# Designing a minibinder for a PTS EIIB domain

The target is a PTS EIIB type-2 domain-containing protein from the Terrabacteria group: MTSIHGGSIRKVVVACDAGMGSSVMLASQLRRELRGAPVIVEHHSIATIPDDADVVLCQLGLAGRARAGAPGSVVVGFRMFLGDPAVARVVAAVKQGGVVFGTPGS

The starting design was an 80-residue minibinder: SQYGYKDYPGLSKEQKEEFRKELIYLAFKAMDMIKEFMKEGEEDDDFEELVRVFKRRYNFMVKHGWAEGMEELREFYKLL

Backbone model:
Amino acid sequence: MTSIHGGSIRKVVVACDAGMGSSVMLASQLRRELRGAPVIVEHHSIATIPDDADVVLCQLGLAGRARAGAPGSVVVGFRMFLGDPAVARVVAAVKQGGVVFGTPGS
Amino acid sequence: SQYGYKDYPGLSKEQKEEFRKELIYLAFKAMDMIKEFMKEGEEDDDFEELVRVFKRRYNFMVKHGWAEGMEELREFYKLL
Repeated sequence: MTSIHGGSIRKVVVACDAGMGSSVMLASQLRRELRGAPVIVEHHSIATIPDDADVVLCQLGLAGRARAGAPGSVVVGFRMFLGDPAVARVVAAVKQGGVVFGTPGS
Repeated sequence: SQYGYKDYPGLSKEQKEEFRKELIYLAFKAMDMIKEFMKEGEEDDDFEELVRVFKRRYNFMVKHGWAEGMEELREFYKLL
């Protein structure tokens, strides 16, 4: 998937491969920011991204692997676990409408 | 960053310094988020996982001598 309308987003997955456990931090922040919206937020490893993920948020270096493991999802890469503009655009699309574009592959 | 704890021994000197700075920053951020959960009374599975994440970050800092002088983190660790 290369894009999705914010009104169609029902499940956002924060995907991580290895690291310092920062996916739970981002997922928790997203749940707070999306409180009241009909959206489920989960966090998973790259290898276990569920088939029903509409949007996958992951660090930019993992986007290729996320796209390979989640071809039905819009993959959005971020650089910062907190305060990243790409993450903010996903939140805005869920709350206000608009289109989320996946991060281009490399 | 894209590196985890098990990658650390193999990192370059510059990568290790970046890892150290990032881990310290994330330990403080995890503490702040846990405090928000505690203030709001939201002690669900996410809260418990965040506590484990914080403790792992702090313990790694202690192991490498990065926790010296960080009394706020030490005192918070004791509360958990």

The site centred on a target helix carrying S22, V24, M25, S28, Q29, R31 and R32. Around it lay loop residues A18, G19, M20, G21, R35, F81 and L82, and strand residues H43 and Q59. The binder approached mainly through its second and third helices.

Every structure and outcome here was computed, not measured. Each round mutated the best design so far, the incumbent, and was compared with it. Below, residues belong to the binder unless labelled as the target's.

## Round 1: F19→L

F19, in helix 2, rested against target M20. Leucine there was predicted to impair binding. No reliable pose emerged, but the smaller side chain may have covered the methionine less well. F19 stayed.

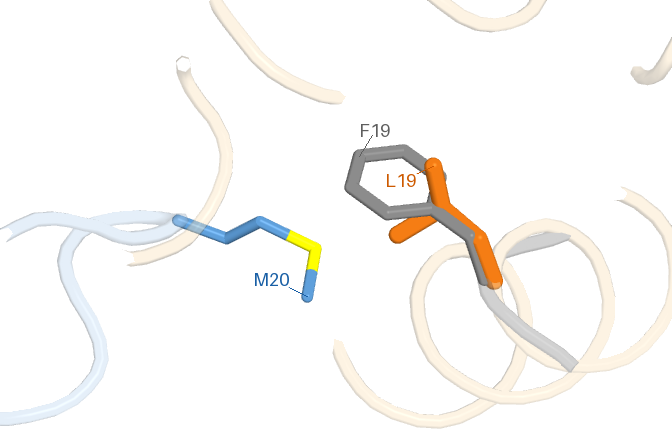
F19→L overlaid on the incumbent's pose near target M20, with the old side chain gray, the new one orange and target residues blue. These views use one predicted model apiece and draw its polar contacts as dashes; the text counts only contacts that most of the models share.

## Round 2: E40→W

E40, in helix 2, formed salt bridges with target R32 and R35. Predicted binding was essentially unchanged. The tryptophan only grazed target R32, suggesting that these bridges were dispensable. The mutation was not kept.

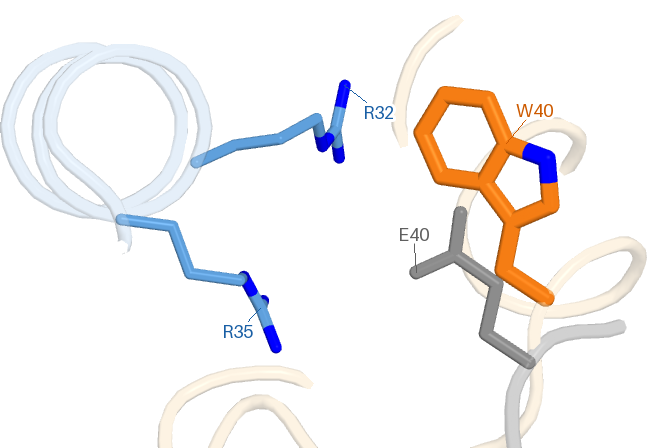
E40→W with target R32 and R35.

## Round 3: F37→R

F37, in helix 2, lay against target S28 and R32. The modelled interaction got stronger, and this design became the incumbent.

R37 hydrogen-bonded to the side chain and backbone of target S28, which phenylalanine's ring cannot do. Those bonds probably outweighed the like charge of target R32, against which it still packed. Elsewhere, L50 gained contact with target S28, and E40 lost its bridge to target R35.

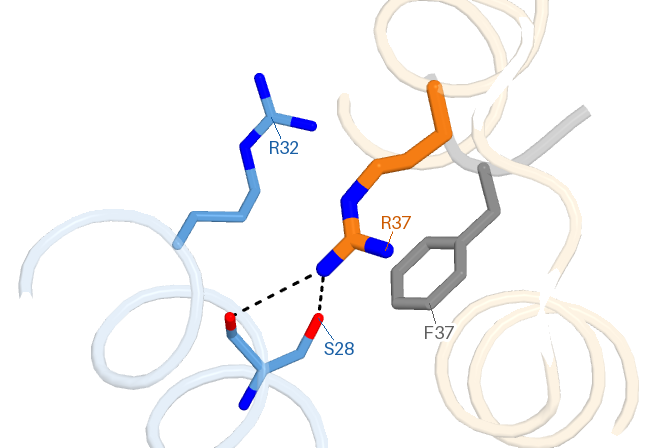
F37→R with target S28 and R32.

## Round 4: E36→R

E36, in helix 2, made a salt bridge with target R32. The swap was expected to hurt binding and was dropped. R36 hydrogen-bonded to target Q29 and lay against target R32, but turning attraction into repulsion, with R37 already nearby, probably cost more.

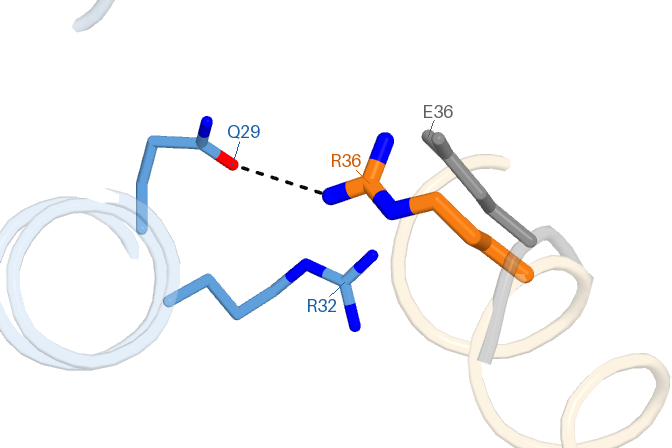
E36→R with target Q29 and R32.

## Round 5: E40→T, E49→W, L50→Y

E40 paired with target R32. In helix 3, E49 touched target V24 and hydrogen-bonded to target H43, while L50 sat against target M25 and S28.

Predicted binding was sharply reduced, and the trio was discarded. The model found no dependable pose. Two large aromatics may have crowded the target helix, though no single mutation can be blamed.

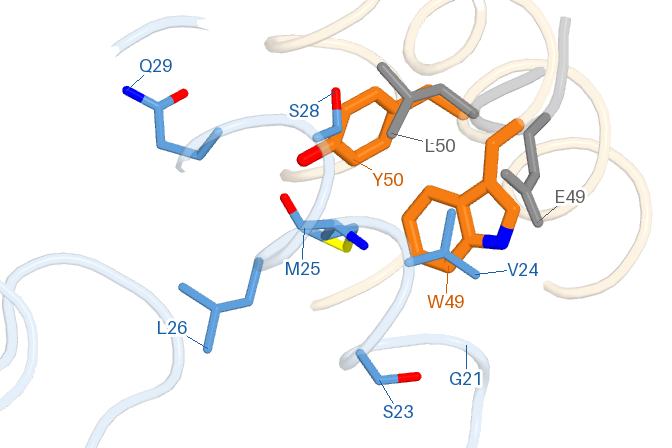
E49→W and L50→Y overlaid on the incumbent's pose, near target residues including V24, M25 and S28.

## Round 6: D7→E

D7, in helix 1, just brushed target A18. Predicted binding stayed about level, so D7 remained. E7 made no lasting target contact, as might be expected at the interface's edge.

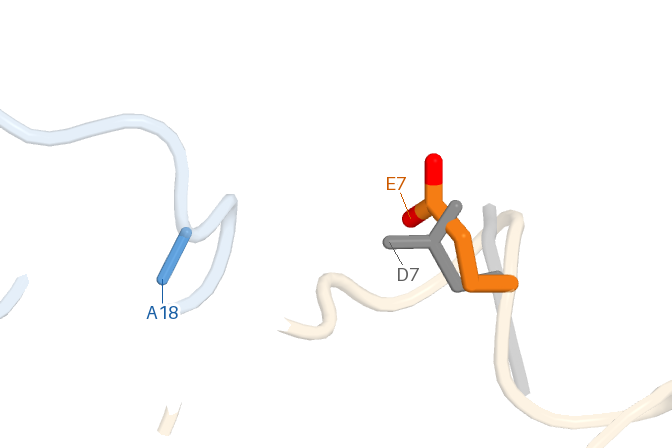
D7→E with target A18.

## Round 7: L26→F, M33→Q, L50→N

In helix 2, L26 lightly touched target M20, S22 and M25, and M33 leaned on target M25. L50 met target M25 and S28.

The variant was predicted to bind far worse and was set aside. Its pose was uncertain. Placing two polar amides around target M25 plausibly spoiled a hydrophobic patch, although the phenylalanine may also have contributed.

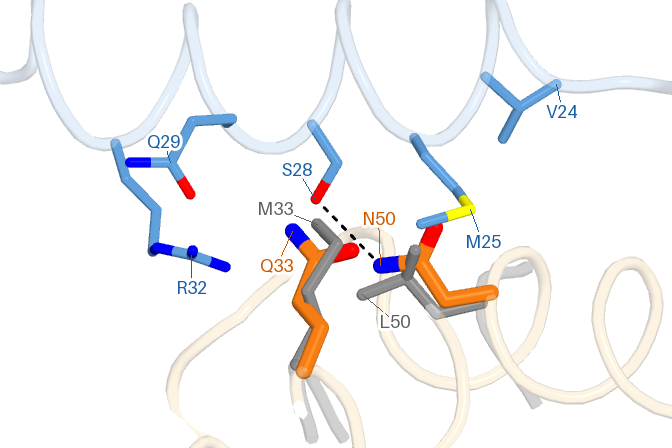
L50→N and M33→Q with target V24, M25, S28, Q29 and R32.

## Round 8: Y5→V, F19→I, M33→W

Y5, in helix 1, joined F19 against target M20, while M33 contacted target M25. The modelled interaction got much weaker, leaving the incumbent in place. No convincing pose formed. Less aromatic cover for one target methionine, extra bulk beside the other, or both could be responsible.

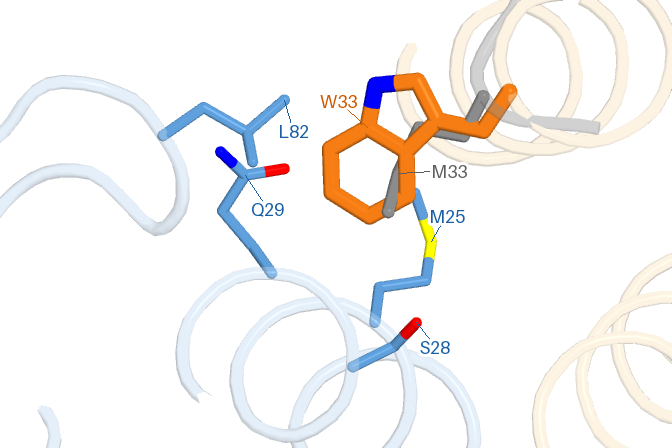
M33→W with target M25, S28, Q29 and L82.

## Round 9: Q2→N, R20→K, R57→M

Q2, in a loop, skimmed target A18 and Q59, and R20, in helix 2, had no stable target contact. R57, in helix 3, hydrogen-bonded to target S22 and the backbone of target M20.

Predicted binding improved, and all three were carried forward. N2 and K20 made no persistent contacts, while M57 packed against target M20 and M25. R56 and F60 also reached target M20, as F19 and E22 let go. Added hydrophobic packing is a plausible reason, but no mutation was tested alone.

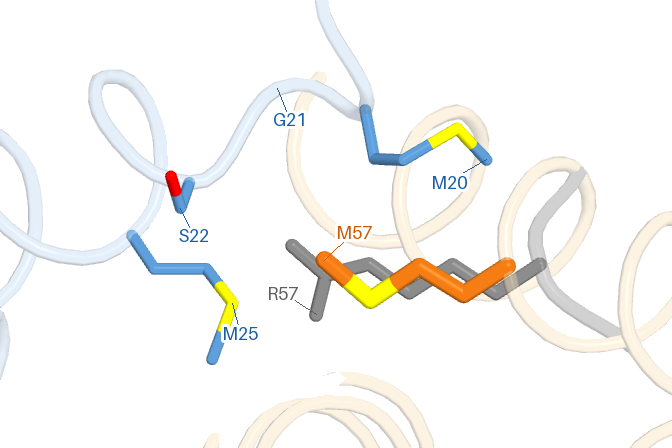
R57→M with target M20, G21, S22 and M25.

## Round 10: L50→Q

L50 still nestled against target M25 and S28. Glutamine was predicted to impair binding severely and was rejected. There was no trustworthy pose, but burying a polar amide beside methionine would likely be costly.

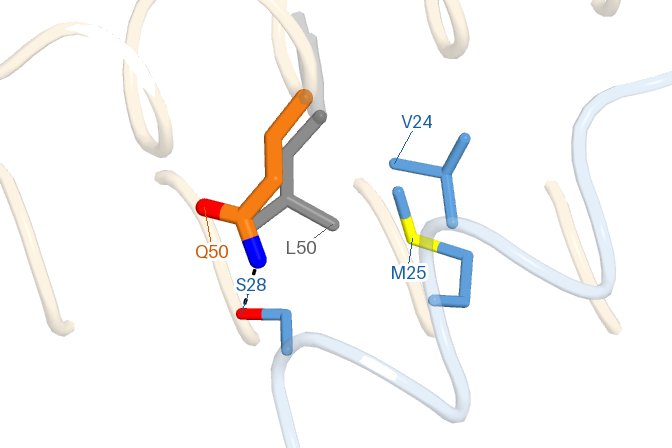
L50→Q with target V24, M25 and S28.

## Round 11: L50→M

This mutation replaced the same leucine, next to target M25 and S28. Predicted binding fell steeply, so L50 stayed.

M50 kept both contacts and M33 gained one with target F81, but M57 lost hold of target M20 and M25. Hydrophobicity alone was apparently insufficient, and the longer chain may have disturbed neighbouring packing.

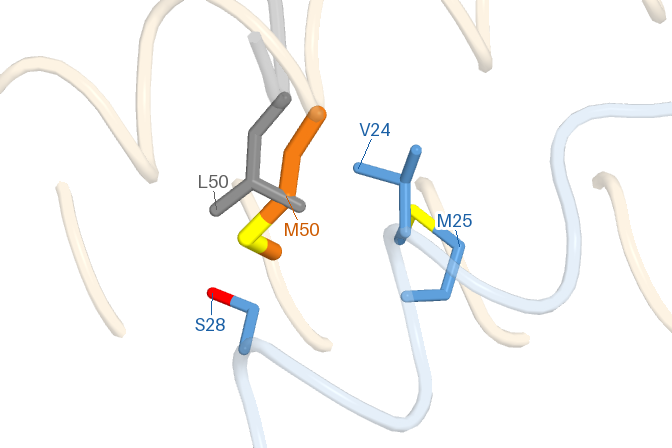
L50→M with target V24, M25 and S28.

## Round 12: L26→D

L26 now rested on target M25. Aspartate was expected to hurt binding badly and was not adopted. D26 hydrogen-bonded to target S22, probably poor compensation for losing hydrophobic contact and placing a charge in a greasy patch.

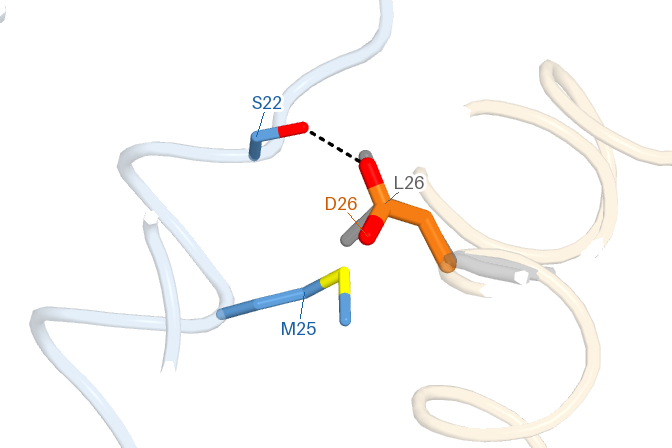
L26→D with target S22 and M25.

## Round 13: M33→L

M33 lay against target M25. The leucine variant was predicted to bind much worse, so methionine remained. With no credible pose, contacts could not explain the result. Perhaps this spot needs methionine's reach and flexibility, which a branched side chain lacks.

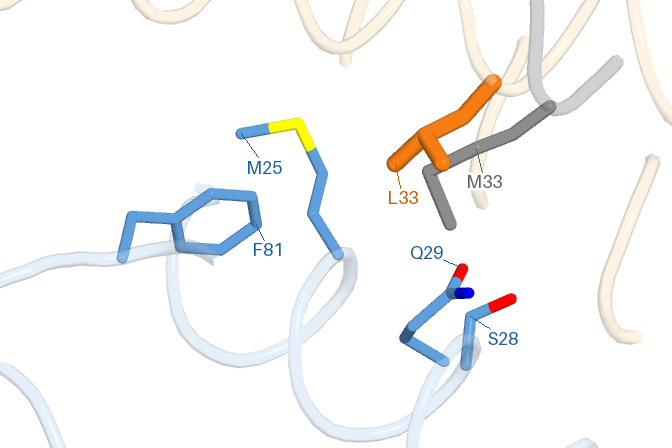
M33→L with target M25, S28, Q29 and F81.

## Round 14: E42→W, D46→E, L50→S

E42, in a loop, bridged to target R32 and R35. D46, in helix 3, paired with target R31 and both touched and hydrogen-bonded to target S28. L50 contacted target M25 and S28.

The modelled interaction weakened greatly, and none was kept. The pose was unresolved. Lost salt bridges, a longer acid and a polar residue at 50 are all possible causes.

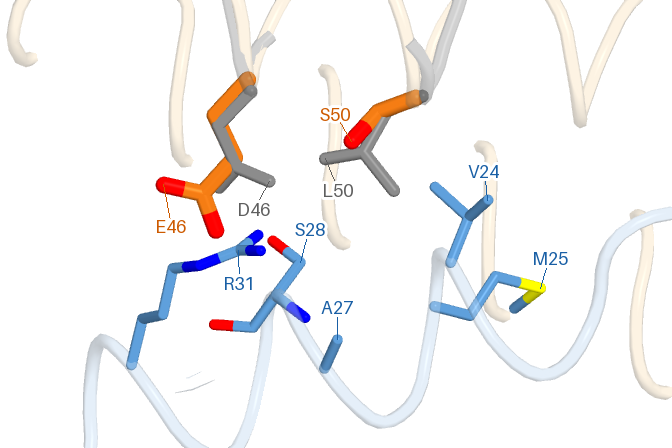
D46→E and L50→S overlaid on the incumbent's pose, with target V24, M25, A27, S28 and R31.

## Round 15: L50→V

Valine replaced the leucine facing target M25 and S28. It was predicted to improve binding, making this design the incumbent.

V50 itself only brushed target V24 and S28. However, F19, E22 and L26 gained packing with target M20, while R56 and F60 lost theirs and M57 left target M25. A smaller, still nonpolar residue may have let the helices settle more favourably.

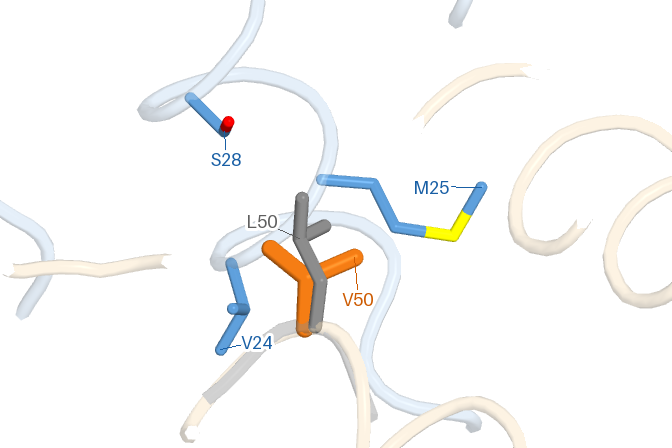
L50→V with target V24, M25 and S28.

## Round 16: L26→N, R37→H, V50→L

L26 contacted target M20, S22, M25 and F81. R37 hydrogen-bonded to target S28 and lay beside target R32, while V50 grazed target V24 and S28.

Predicted binding was greatly reduced, and the incumbent stood. N26 touched only target M25, H37 hydrogen-bonded to target R32 instead, and L50 resumed its earlier contacts. M33 reached target Q29, and F60 replaced E22 at target M20. Thinner packing at 26 and the lost serine bonds may both have mattered, alongside the reversal at 50.

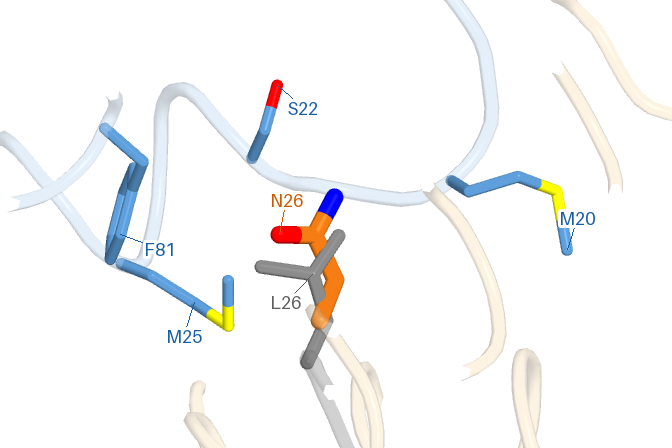
L26→N with target M20, S22, M25 and F81.

## What this target wants

The best design came from round 15, carrying Q2→N, R20→K, F37→R, L50→V and R57→M. It was predicted to bind far better than the start, with a confidently modelled interface.

Its sequence: SNYGYKDYPGLSKEQKEEFKKELIYLAFKAMDMIKERMKEGEEDDDFEEVVRVFKRMYNFMVKHGWAEGMEELREFYKLL

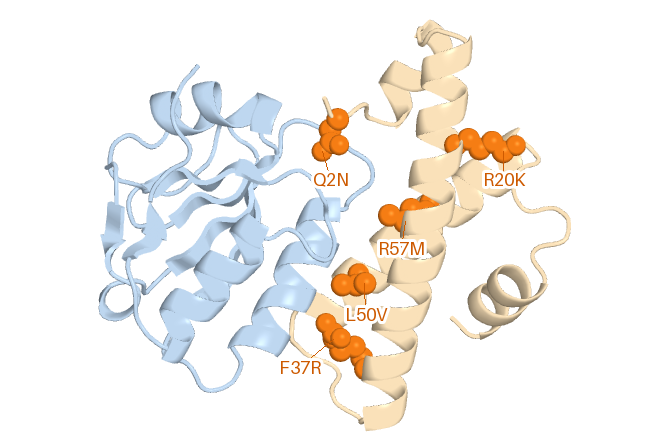
The final complex, target pale blue and binder pale orange, with side chains that differ from the start as orange spheres.

The predictions favour a closely fitted, largely hydrophobic surface around target M20 and M25. Y5, F19, E22, L23, L26 and M57 surrounded the first, while L26, A30, M33 and V53 covered the second. They favour phenylalanine at 19, leucine at 26, methionine at 33 and compact, nonpolar valine at 50. Methionine at 57 fitted well, though its contribution was never isolated.

On the polar side, they favour arginine at 37, hydrogen-bonding to target S28, and an acid over arginine at 36. E42 and D46 paired with the target's arginines and E49 bonded to target H43, but these were only changed in groups. Positions 7 and 40 each tolerated the substitution tested alone.

The changes to avoid, by these predictions, are a charge at 26, polar or longer side chains at 50, and even conservative-looking leucine swaps at 19 and 33.